The binder covers a largely helical face of the target, Protein FAM136A from an arthropod, where nonpolar patches lie among charged and polar side chains. The site also takes in the target's N-terminus and a short loop. The binder is a 67-residue miniprotein with two helices. Every structure and binding outcome here comes from calculation, and none has been measured.

Target sequence: MSDKAQQMVQDGIKDLIEKIDKDHLRKIQGEMHRCAAKCCDQTDLSLNEVHNCISKCSSEVSKAQNYMSNELANFQNRLERCAMQCQDDIRDKIGPNASEGDVDKFRNKYEDCIVKCADSHVKLLPTMLKRMKEMMGKGNYSGSA

Starting binder, the first running best: NKESIEELKKKIKSLEKKAKKIEEKAEEIAKSGDPSKEKEKAELEIEAMFPRPMIKMSLFLIERLQV

Co-folded model of the target and the binder:
Amino acid sequence: MSDKAQQMVQDGIKDLIEKIDKDHLRKIQGEMHRCAAKCCDQTDLSLNEVHNCISKCSSEVSKAQNYMSNELANFQNRLERCAMQCQDDIRDKIGPNASEGDVDKFRNKYEDCIVKCADSHVKLLPTMLKRMKEMMGKGNYSGSA
Amino acid sequence: NKESIEELKKKIKSLEKKAKKIEEKAEEIAKSGDPSKEKEKAELEIEAMFPRPMIKMSLFLIERLQV
């Protein structure tokens, strides 16, 4: 099993999420909560008007979270395509004369290919983090209107 | 955020169906004991290595995105 490769990728993703939270998401989440408190201070609003006011406060947090979710989903799709290519490459090497005794050799080749996929994609995470910080610093360029 | 999570959940369901289908075919071949199916058995064993690790990764992402 590729437990080592899986752990490498998961640790890299955990680190990226933690840094995005510390540098960006927590700050705009704090702004959202302060915005909601101001809505509640308007004692001349009706109950529905206060709820509407509060609901508008979450727009920037929602945009940032959607952007991060999309970037992580895209990263996983890239990793999945790399793993699928590994599978296709190994399957093409299984000739008509292959026997059950050859399976361990093919398993090892697949595992080596998967480790390379994980390593190359983990090396992209610092660049991905830098881009995500730049996009979140700009605010309105999260990709949804 | 919910849209990305729903796509990951759909991916998990698709991968689970794929894994079950592979495992059922492999079990059928093993029960038959037919030596003419050794190549197919080898191919299925390699194919089986893909779906469940991807399910595990997708579950990991869902867990982190639901915080």

## Candidate 1

Q: Binder P53, in helix 2, rests against target M1 and makes a backbone hydrogen bond to Q6. What does P53H do?

A: Predicted binding is much weaker. H53 only grazes target Q6, Y110 and I114, and distant binder S4 and I46 lose some packing. The larger ring may unsettle the whole fit.

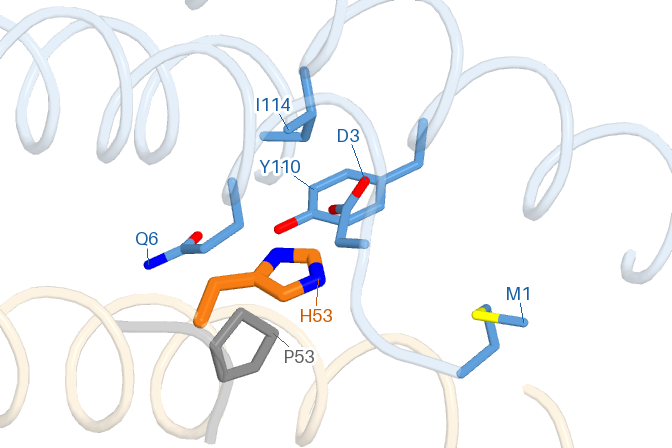
P53H near target M1, Q6 and Y110, with the old side chain gray, the new one orange and target residues blue. These views use one predicted model apiece and draw its polar contacts as dashes; only those that persist from model to model count as bonds in the text.

## Candidate 2

Q: Binder M49, in helix 2, lies against target R107, Y110 and E111. How does M49W fare?

A: Computed binding goes down. W49 reaches target V103 and F106 but leaves E111, while binder I46 loses R107. The rigid indole probably fits less well than flexible methionine.

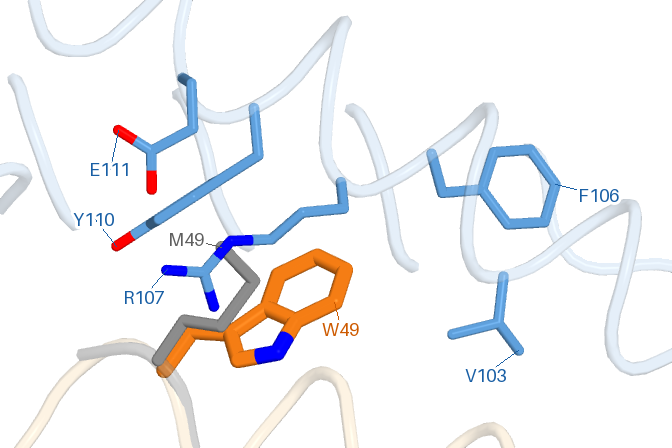
M49W among target V103, F106, R107, Y110 and E111.

## Candidate 3

Q: In helix 1, binder S4 touches target S69 and hydrogen-bonds to N70. What follows from S4H?

A: Predicted binding is about the same, so serine stays. H4 leans on both residues, and this packing may offset the lost hydrogen bond.

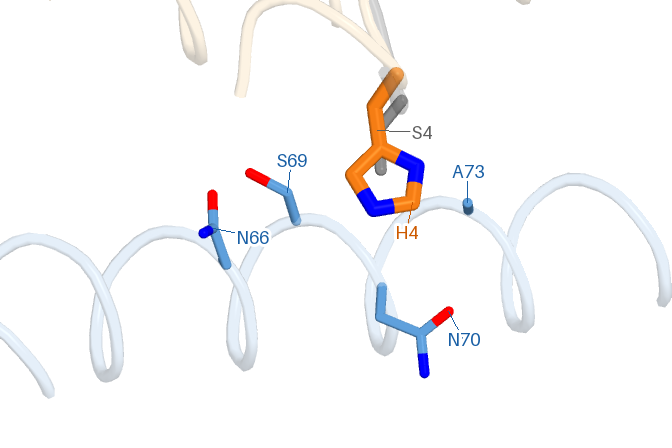
S4H beside target S69 and N70.

## Candidate 4

Q: Binder K41, in helix 2, sits against target E100. What is the effect of K41D?

A: The swap is expected to hurt. D41 has no lasting contact with the target, probably because a short acidic side chain is ill suited to facing a glutamate.

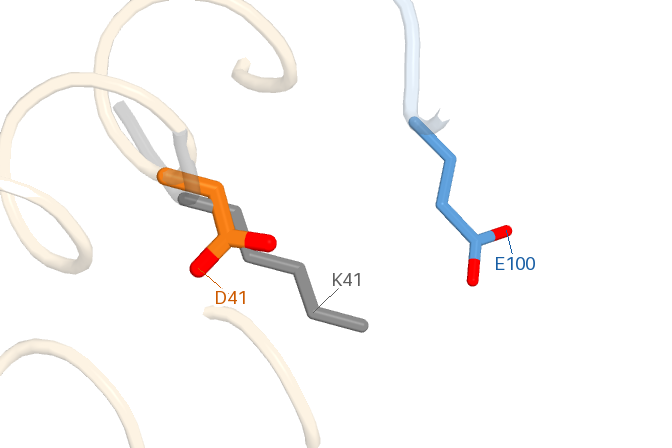
K41D opposite target E100.

## Candidate 5

Q: Binder A42, in helix 2, only brushes target I94 and V103. How does A42N compare?

A: It is disfavored by the calculation. N42 packs against target V103, but binder K39 loses I94. A polar amide is likely a poor match for these nonpolar neighbors.

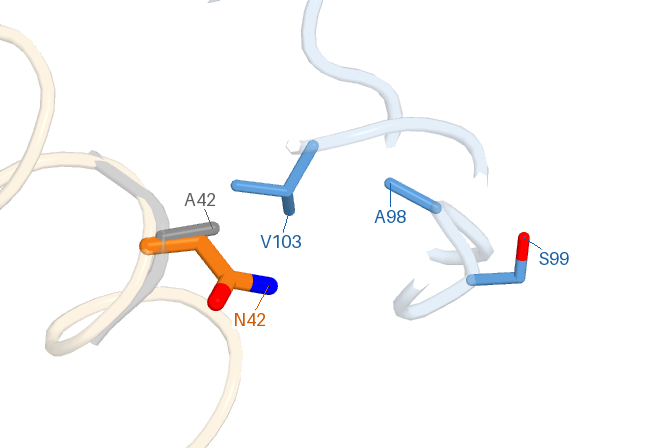
A42N near target A98, S99 and V103.

## Candidate 6

Q: Binder F60, in helix 2, lies across target Q10, I13 and K14. What happens with F60M?

A: Computed binding goes down sharply. M60 keeps Q10 and I13 but misses K14, and binder M57 and L61 lose some of their packing nearby. The broad ring seems to anchor this end of the helix.

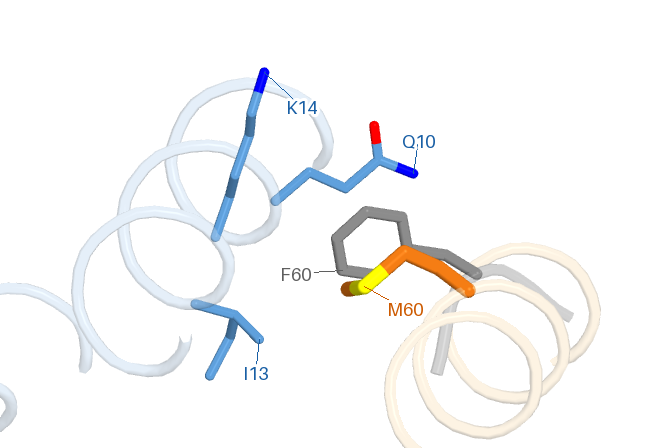
F60M against target Q10, I13 and K14.

## Candidate 7

Q: Binder E45, in helix 2, touches target V103 and forms a salt bridge with R107, but sits near the like charge of E100. What does E45Y do?

A: Computed binding holds level, and the swap is not kept. Y45 rests on E100 and V103. Losing the salt bridge and relieving the repulsion may roughly cancel.

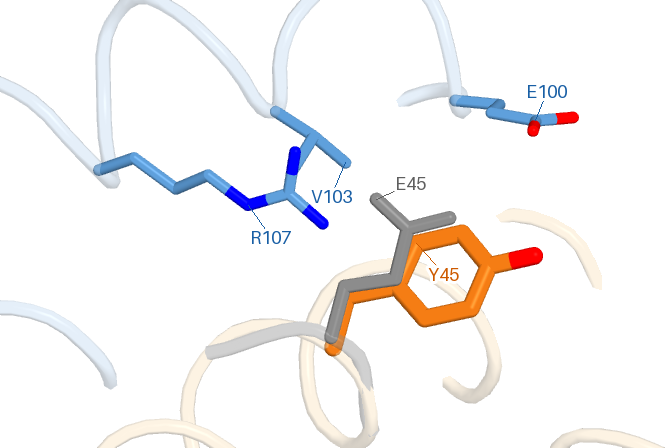
E45Y with target E100, V103 and R107.

## Candidate 8

Q: What if binder F60, which covers target Q10, I13 and K14, takes the swap F60I?

A: This is computed to be highly unfavorable. The binder cannot be placed reliably, so no new contacts can be read. Taken with methionine, this suggests that nonpolar character is insufficient without the ring's size and shape.

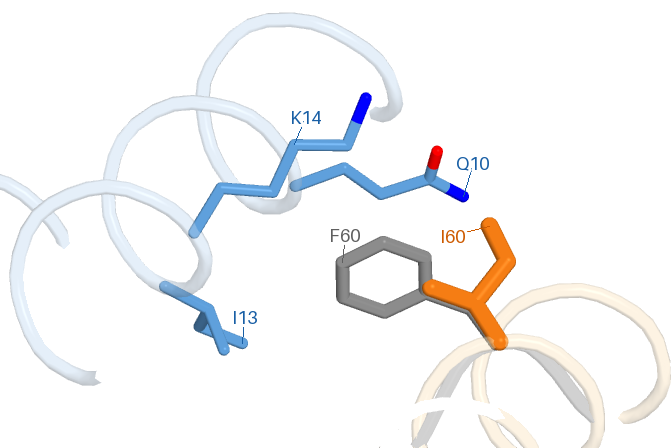
F60I laid onto the earlier design's pose, beside target Q10, I13 and K14.

## Candidate 9

Q: Binder K56, in helix 2, leans on target Q6. How does K56I fare?

A: Predicted binding barely changes, and lysine stays. I56 also touches Q6, so this contact apparently needs no charge.

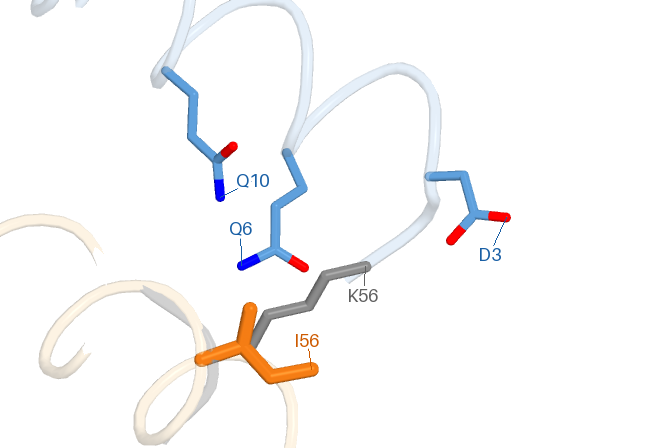
K56I near target D3, Q6 and Q10.

## Candidate 10

Q: Binder S58, in helix 2, hydrogen-bonds to target Q76. What comes of S58V?

A: Predicted binding is stronger, and this becomes the running best. V58 packs against Q76, although binder M57 loses Q76 and L61 loses I13. Covering the glutamine with a small nonpolar group may be worth more than a hydrogen bond that water can also supply.

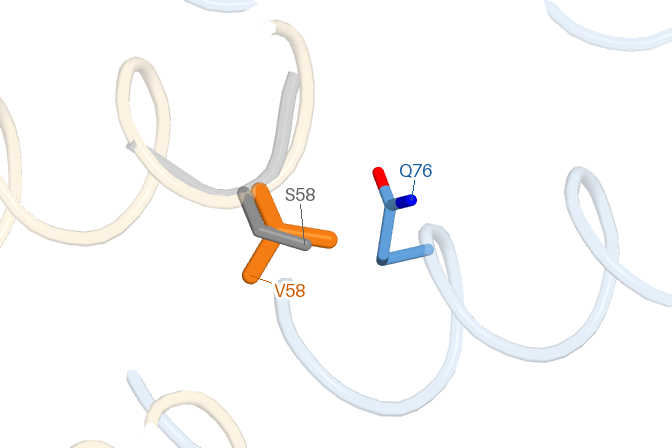
S58V beside target Q76.

## Candidate 11

Q: Binder K39, in helix 2, runs along the target loop at I94, G95 and P96. With V58 in place, what does K39R do?

A: The calculation has no clear preference, so lysine remains. R39 touches only P96, suggesting that another long, basic side chain can serve without the full loop contact.

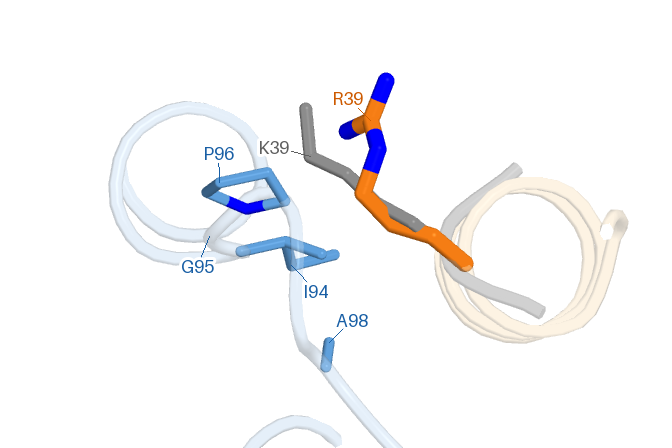
K39R by target I94, G95 and P96.

## Candidate 12

Q: How does K39L compare with binder K39 and its contacts to target I94, G95 and P96?

A: It is strongly disfavored by the calculation, which finds no dependable arrangement for the complex. Since arginine is tolerated, length or positive charge may matter, though the contacts leave the cause open.

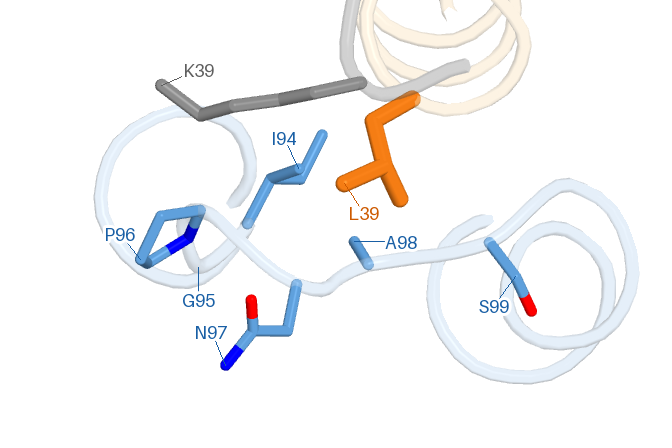
K39L laid onto the earlier design's pose, near target I94, G95 and P96.

## Candidate 13

Q: Binder A42 still makes only glancing contact with target I94 and V103. What is the effect of A42V?

A: Computed binding goes up, and the running best now carries A42V/S58V. V42 nestles among target I94, A98, S99, V103 and F106, while binder E38 gains a hydrogen bond to the backbone of target E100. Valine appears to fill a mostly nonpolar hollow that alanine leaves open and asparagine suits poorly.

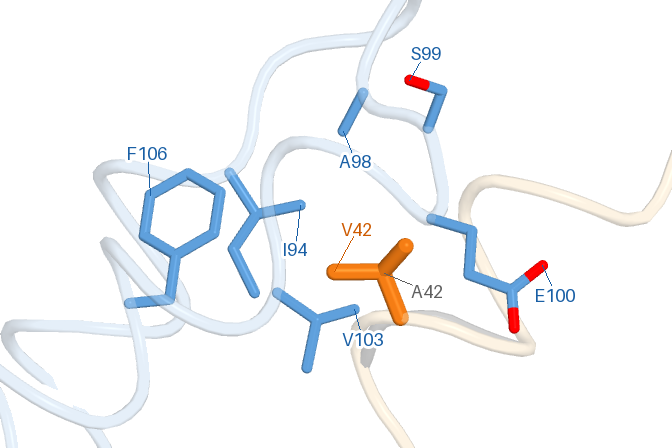
A42V among target I94, A98, S99, V103 and F106.

## Candidate 14

Q: Binder M49 spans target R107, Y110 and E111. What happens with M49I?

A: Predicted binding is far weaker. I49 keeps R107 and Y110 but not E111, and binder I46 loses target I90. Tryptophan also loses E111, so methionine's slender, unbranched reach may be what fits.

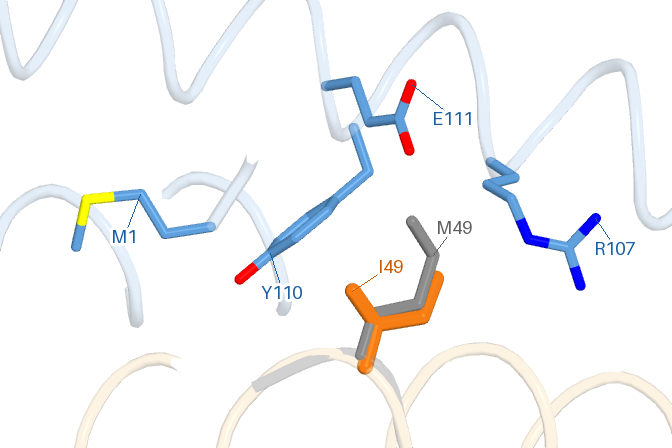
M49I beside target R107, Y110 and E111.

## Candidate 15

Q: Binder P53 still meets target M1 and Q6. What does P53H do alongside V42 and V58?

A: Again it is expected to hurt badly. H53 touches target S2 and Y110 and hydrogen-bonds to E111, but the M1 and Q6 contacts go, as does the salt bridge from binder E47 to target R91. Proline's compact shape, or its effect on the helix, probably helps seat the binder.

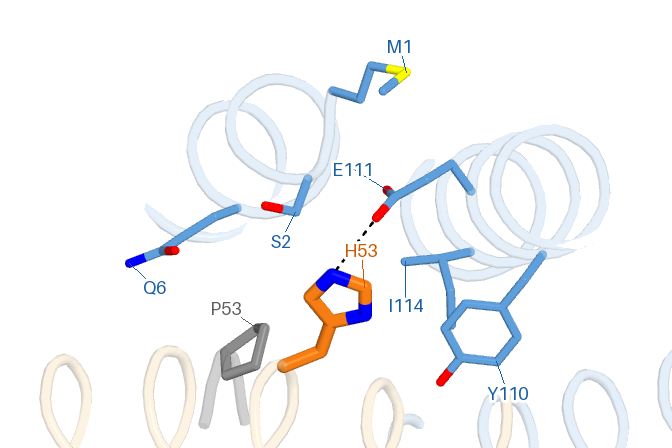
P53H with target M1, S2, Q6, Y110 and E111.

## Candidate 16

Q: In the running best, binder L61 in helix 2 contacts target L72 and Q76. How does L61F fare?

A: Computed binding is essentially unchanged, and leucine stays. F61 adds target V9, I13 and F75, while binder F50 loses E80 and M57 loses Q10. The gains may be offset by these losses.

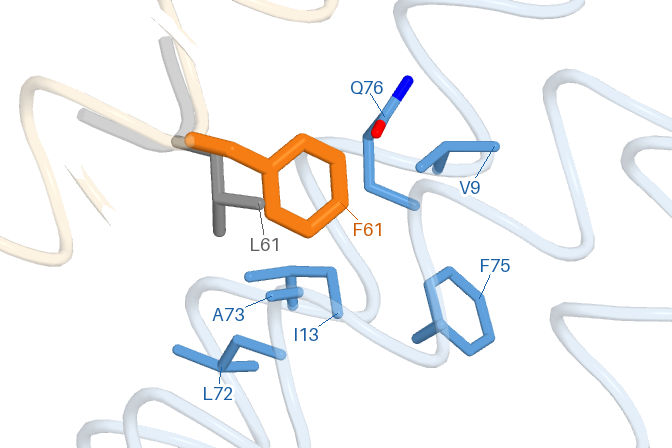
L61F among target V9, I13, L72, F75 and Q76.

## Candidate 17

Q: Binder F50, in helix 2, covers target E80, A83, M84 and Q87. What follows from F50M?

A: The swap is computed to be roughly neutral and is not carried forward. M50 retains only Q87, and binder L8 picks up target A73. The contacts do not explain why losing so much packing costs so little.

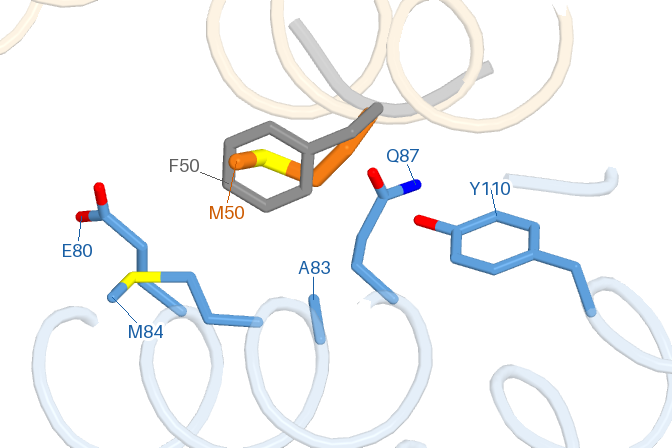
F50M near target E80, A83, M84 and Q87.

## Candidate 18

Q: Binder N1, in the loop before helix 1, hydrogen-bonds to target S69 and makes a backbone hydrogen bond to N66. What does N1P do?

A: Predicted binding stays about level, so asparagine remains. P1 makes no persistent contact with the target, implying that these bonds at the chain's tip contribute little.

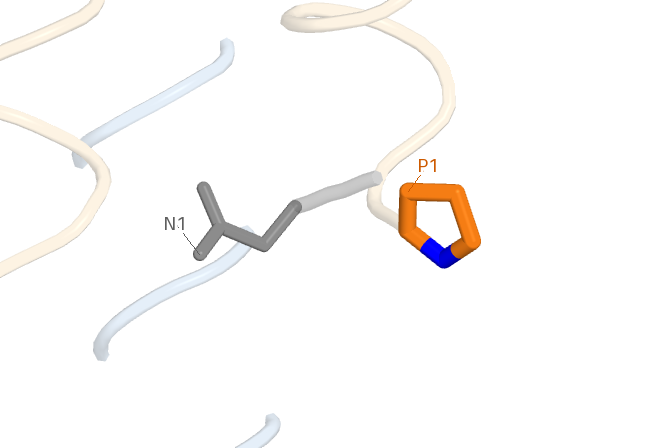
N1P with the old binder laid onto the new pose, and no target residue close enough to be drawn.

## What the target wants

The overall best is candidate 13, carrying A42V/S58V. Its interface is modelled with confidence, and its predicted binding is stronger than that of the starting binder.

Final sequence: NKESIEELKKKIKSLEKKAKKIEEKAEEIAKSGDPSKEKEKVELEIEAMFPRPMIKMVLFLIERLQV

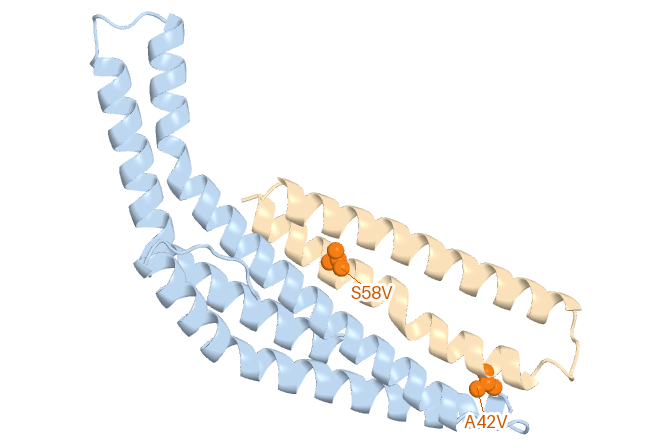
The final complex, with the target pale blue, the binder pale orange and the side chains that differ from the start as orange spheres.

Binder helix 2 carries most of the interface. The predictions favor small nonpolar side chains at binder 42, among target I94, V103 and F106, and at 58, against target Q76, with valine serving at both. They also favor flexible methionine at 49 beside target R107, Y110 and E111, proline at 53 by target M1 and Q6, and phenylalanine at 60 over target Q10, I13 and K14. A long basic residue suits binder 39 at the target loop, and lysine suits 41, where the final model shows a salt bridge to target E100.

Binder positions 1, 4, 45, 50, 56 and 61 each tolerate the swap tried, so a wider contact does not by itself mean stronger predicted binding. The calculations advise against leucine at 39, aspartate at 41, asparagine at 42, tryptophan or isoleucine at 49, histidine at 53, and methionine or isoleucine at 60.